The starting design was a 115-residue nanobody (VHH) directed at the RecA-dependent nuclease (recombination enhancement protein) from Oxalobacteraceae.

Target sequence: MKRSSTVAEKRHMQRVAEMGCIVCSHIYDHKDTPAQVHHVRVNHGWGRSSHFMTIPLCVEHHTGKTGVHSMGRDEFESLHGYSELRLLEIVQDKLGVN

Starting nanobody: QVQLVESGGGLVQAGGSLRLSCAASGFTRSILIMYWYRQAPGKEREWVAAINLNNGDAEYADSVKGRFTISRDNAKNTVYLQMNSLKPEDTAVYYCYVVRGEEYWGQGTQVTVSA

Residues are numbered sequentially along each chain, not by an antibody scheme. Every structure and binding outcome here was predicted by computation, and none came from an assay.

The nanobody's I33, Y35, W47, A50 and E59 gathered around a target loop running from S49 to M53, while its framework residues Y37, E44 and R45 met the target's V42 to G45. Binder R29 and R100 formed salt bridges with an acidic patch on a target helix, at E89 and, for R100, also D93. Each candidate was built on the best design so far, the incumbent, and compared with it.

## Candidate 1: E59D

E59D shortened a CDR2 glutamate that hydrogen-bonded to target S50 and the H51 backbone while resting against the like-charged E9. The modelled interface improved, and the edit was carried forward. Aspartate kept those hydrogen bonds, added one to target H51 and formed a salt bridge with R48. The shorter chain probably placed its carboxylate better, although target E9 remained close.

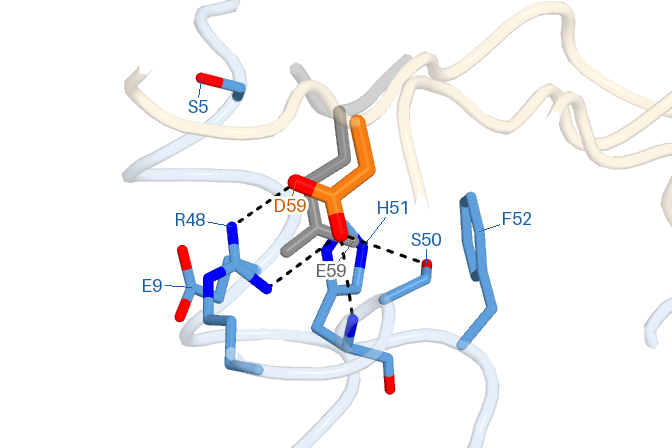
E59D, with the old side chain in gray, the new one in orange, and target residues including E9, R48, S50 and H51 in blue. In every panel, a dashed line is a polar contact in that particular model; the description keeps to bonds found in a majority of the models.

## Candidate 2: Y35L

In CDR1, Y35L replaced a tyrosine that lay against target S50 and M53 and hydrogen-bonded to Q92. Predicted binding was essentially unchanged, so the incumbent stayed. Leucine touched only target M53, suggesting that nonpolar contact with the methionine was enough and the hydroxyl was dispensable.

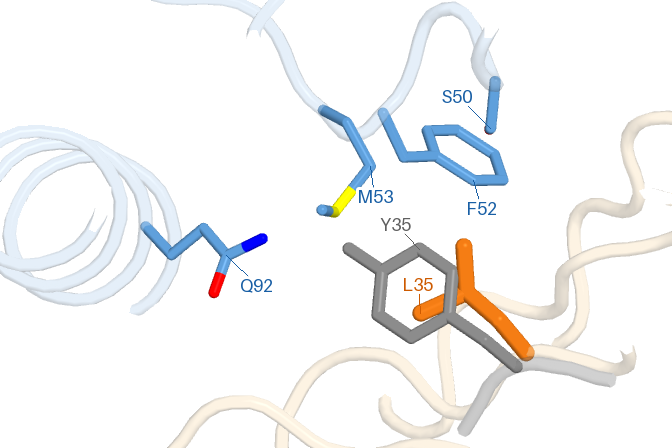
Y35L beside target S50, F52, M53 and Q92.

## Candidate 3: D59L

D59L put a similarly shaped hydrocarbon in place of the aspartate bonded to target R48, S50 and H51. The modelled interaction got weaker. Leucine fitted against target A8, E9, H51 and F52, but the salt bridge and hydrogen bonds were gone. Packing alone seemed a poor substitute in this polar site.

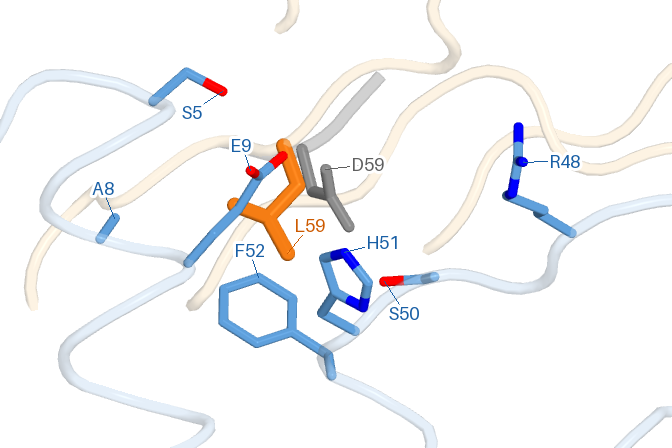
D59L among target A8, E9, R48, S50, H51 and F52.

## Candidate 4: D59T

D59T exchanged the same aspartate, with its links to target R48, S50 and H51, for a small hydroxyl-bearing residue. Predicted binding was greatly reduced. The nanobody could not be placed reliably, leaving no contacts to interpret. A neutral, beta-branched side chain may have been unable to reproduce the carboxylate's interactions.

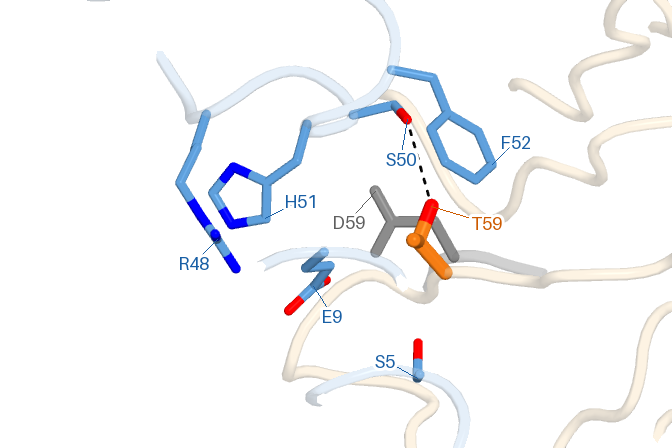
D59T with target E9, R48, S50 and H51.

## Candidate 5: N54D

N54D added a charge to a CDR2 residue that touched target V97 and N98 and hydrogen-bonded to the V97 backbone. The edit was predicted to be harmless, but brought no gain and was not kept. Aspartate made no lasting contact with the target, so the asparagine's hold on the chain end probably contributed little.

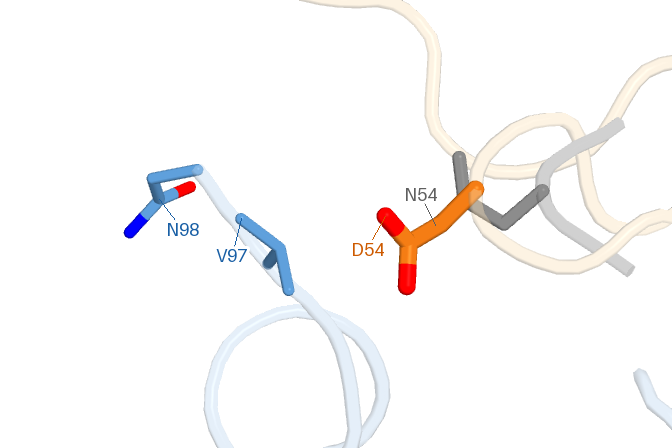
N54D near target V97 and N98.

## Candidate 6: D59N

D59N converted the binder carboxylate that engaged target R48, S50 and H51 into an amide of nearly the same size. The modelled interface deteriorated sharply. Asparagine still hydrogen-bonded to target S50 but lost the R48 salt bridge and the bonds to H51. Taken with the glutamate, leucine and threonine results, this suggested that the site needed both a negative charge and a short reach.

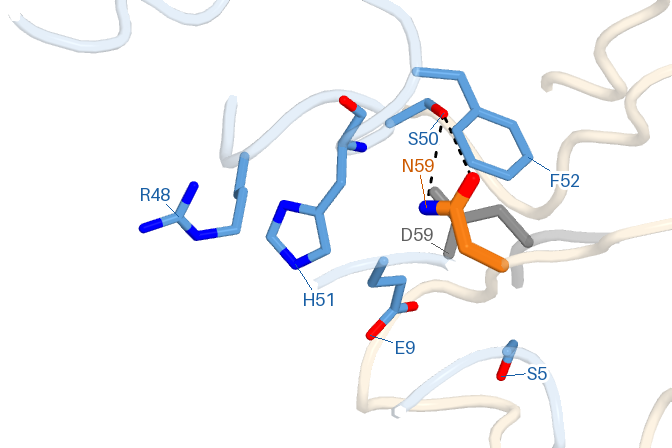
D59N facing target E9, R48, S50, H51 and F52.

## Candidate 7: Y35K/Y97R

Y35K/Y97R turned two binder tyrosines into cations. Y35 had contacted target S50, M53 and Q92, and Y97 in CDR3 had leaned on target V42. Predicted binding was much weaker, and no dependable binding arrangement emerged. Burying charges beside nonpolar residues may have been costly, though the effects of the two edits could not be separated.

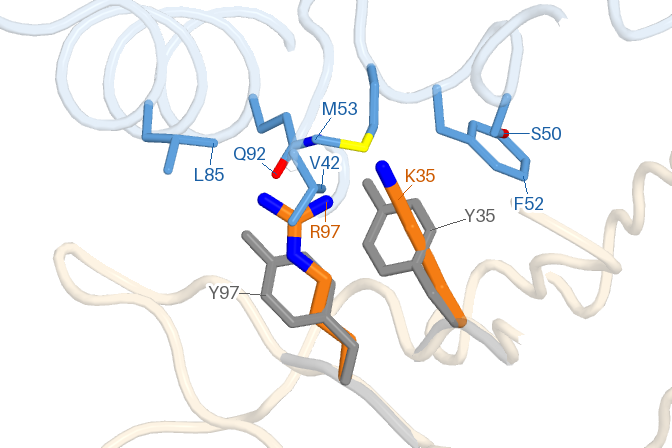
Y35K/Y97R laid onto the incumbent's pose, with target V42, S50, M53 and Q92.

## Candidate 8: N52T/D57L

N52T/D57L altered CDR2, where N52 touched target F52, and D57 touched target A8 and formed a salt bridge with R3. The pair was predicted to be harmful. Both new residues kept their packing partners, but the salt bridge disappeared and binder A50 lost contact with target F52. Either loss might have mattered.

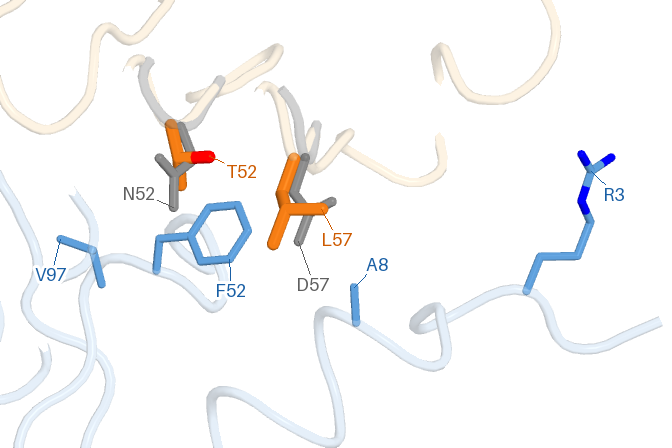
N52T/D57L with target R3, A8, F52 and V97.

## Candidate 9: I33L/D57M

I33L/D57M changed a CDR1 isoleucine resting on target F52, along with the aspartate next to target R3 and A8. The modelled interaction got far weaker. Leucine reached target F52 and Q92, while methionine kept A8 without the R3 salt bridge. Binder A50 again parted from target F52. Lost charge or altered packing could have been responsible, and neither edit was tested alone.

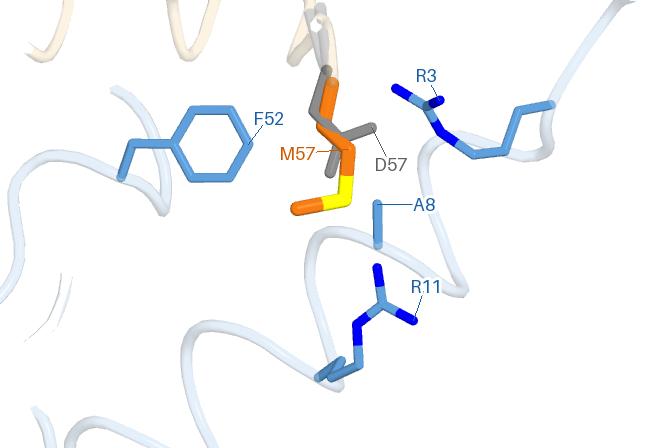
D57M near target R3, A8, R11 and F52.

## Candidate 10: A50T

A50T enlarged a CDR2 alanine that sat against target F52. Predicted binding was sharply reduced. Threonine retained that contact and even gained a hydrogen bond to target S50, but contacts shifted elsewhere, including the loss of those from binder L32 to target N98 and binder E44 to target G45. The extra bulk probably disturbed a close fit.

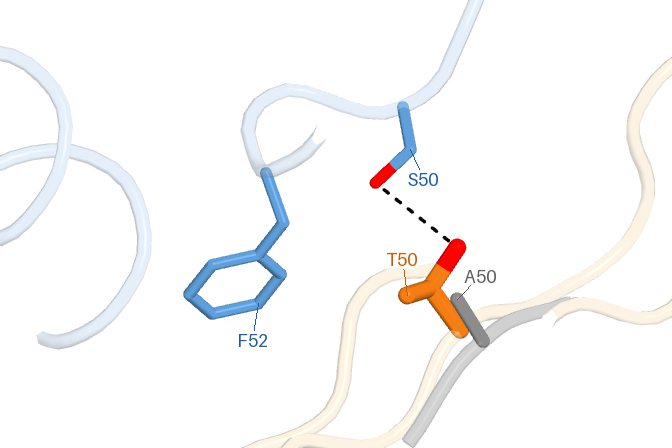
A50T against target S50 and F52.

## Candidate 11: A58T/Y97I

A58T/Y97I replaced a CDR2 alanine that only grazed target S5 and H51, and the CDR3 tyrosine on target V42. Predicted binding was stronger, and both edits joined the incumbent. Neither new side chain made much contact, but binder R45 gained hydrogen bonds to the target backbone at N43, H44 and W46, the latter two through its own backbone. The pair may have let the framework settle against this loop; which edit mattered remained unknown.

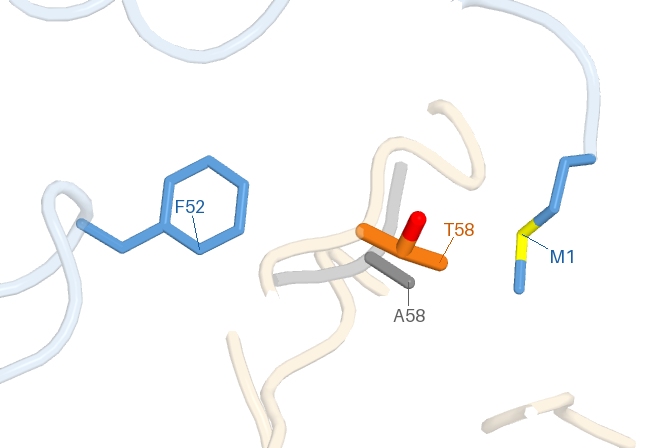
A58T with target M1 and F52.

## Candidate 12: D57W/R100K

D57W/R100K changed an aspartate that now touched only target A8, and the CDR3 arginine that formed salt bridges with target E89 and D93. The modelled interface deteriorated badly. Tryptophan lay against target A8 and R11, and lysine kept a salt bridge only to D93. The bulky ring, the missing negative charge and the lost bridge were all plausible causes.

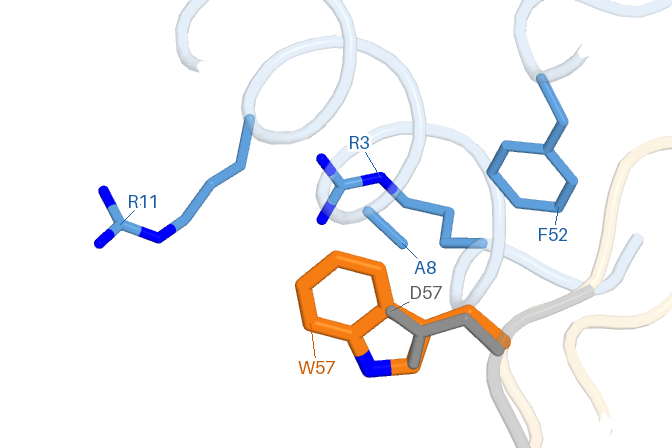
D57W beside target R3, A8, R11 and F52.

## Candidate 13: R100K

R100K alone replaced the arginine paired with target E89 and D93. Predicted binding stayed about the same, and the incumbent was retained. Lysine touched target E89 but formed neither salt bridge, while binder D59 gained a hydrogen bond to target H51. The bridges therefore seemed expendable, which pointed to D57W as the likelier problem in the preceding pair.

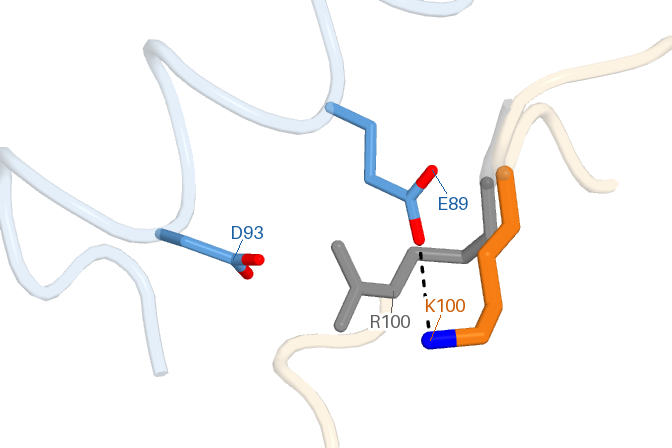
R100K opposite target E89 and D93.

## Candidate 14: L32S

L32S put a small polar residue in place of a CDR1 leucine lying on target Q92. The edit was predicted to be helpful and was carried forward. Serine touched target V97 and hydrogen-bonded to its backbone. Binder I33 also reached that valine, and binder Y35 and N52 gained contact with target F52. A smaller side chain likely allowed a closer approach while satisfying a backbone group.

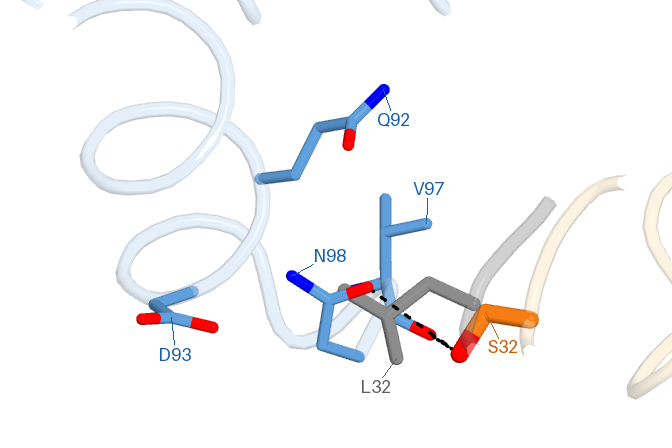
L32S with target Q92, D93, V97 and N98.

## Candidate 15: R29E

R29E reversed the charge of a CDR1 arginine that formed a salt bridge with target E89. The modelled interaction held roughly steady, and the edit was not adopted. Glutamate sat near the like-charged target E89, and binder E44 regained contact with target H44. The contacts did not explain this tolerance, though solvent may have screened the charges.

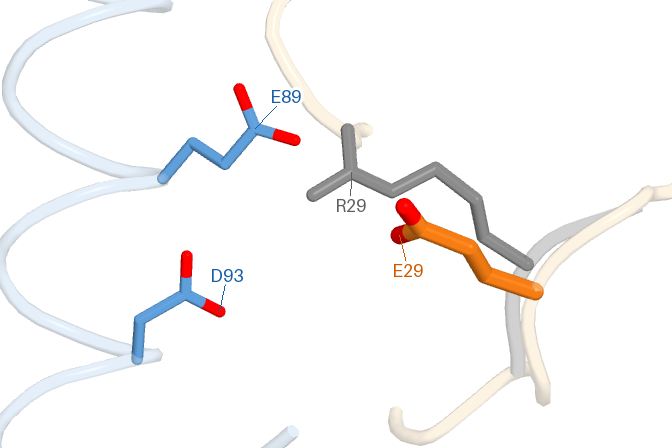
R29E near target E89 and D93.

## Candidate 16: Y35S

Y35S removed the binder ring that now rested on target S50, F52 and M53. Predicted binding was reduced. Serine found no stable partner, and binder D59 and R45 lost hydrogen bonds to target S50 and H44, respectively. Since leucine had been tolerated earlier, the position appeared to need nonpolar bulk more than a hydroxyl.

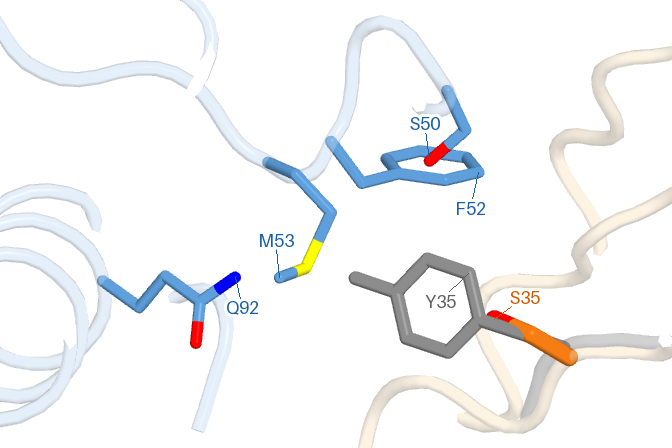
Y35S with target S50, F52, M53 and Q92.

## Candidate 17: D57N/E103Q

D57N/E103Q neutralized two binder acids. D57 by now only brushed target A8 and F52, whereas E103 in CDR3 contacted target V42, N43 and L85 and hydrogen-bonded to the N43 backbone. The pair was predicted to be very harmful. Asparagine touched target A8, glutamine kept only L85, and binder R45 lost its bonds to target N43 and H44. A looser hold on that loop was a likely cause, but neither edit could be singled out.

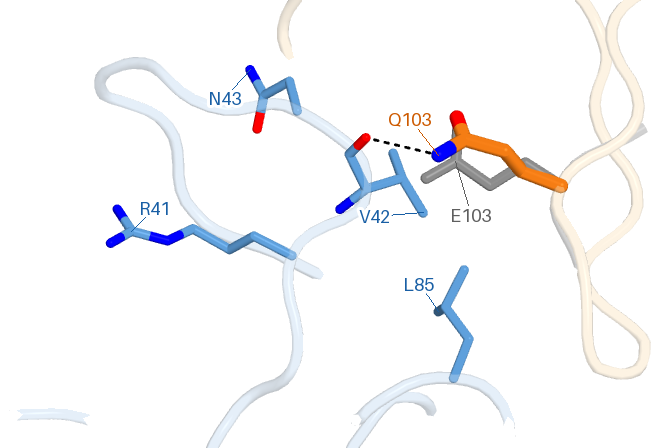
E103Q beside target R41, V42, N43 and L85.

## The resulting design

The best design was candidate 14, which carried L32S/A58T/E59D/Y97I. Its predicted binding was far stronger than that of the starting design, and its interface was modelled with confidence.

Final nanobody: QVQLVESGGGLVQAGGSLRLSCAASGFTRSISIMYWYRQAPGKEREWVAAINLNNGDTDYADSVKGRFTISRDNAKNTVYLQMNSLKPEDTAVYYCIVVRGEEYWGQGTQVTVSA

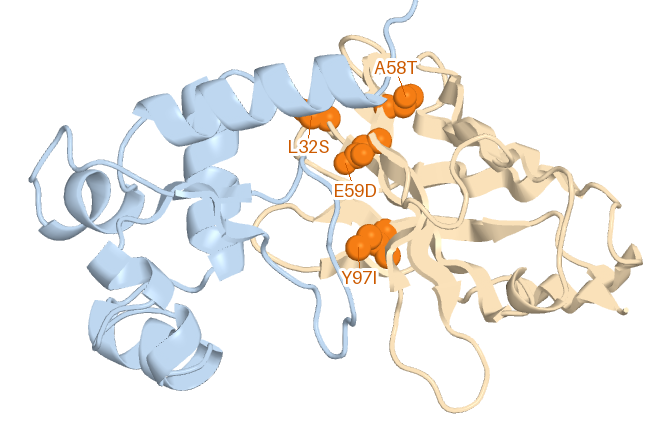
The final complex, with the target in pale blue, the binder in pale orange and the side chains that differ from the start as orange spheres.

The predictions favored a close fit around the target loop from R48 to M53. At binder position 59 they preferred aspartate, whose hydrogen bonds to target S50 and H51 were present in the final design even though the R48 salt bridge was not. They also favored a small alanine at 50, nonpolar bulk such as tyrosine or leucine at 35, and serine at 32 to meet the target's V97 backbone. Binder T58 and I97 were favored as a pair, with binder R45 and E103 holding the target loop from V42 to W46.

The salt bridges from binder R29 and R100 mattered little when removed separately. The predictions argued against a neutral residue at 59, added bulk at 50, a very small residue at 35, and positive charges at both 35 and 97. Keeping binder D57 and E103 also looked prudent: every candidate that replaced either had weaker predicted binding, although each carried two edits.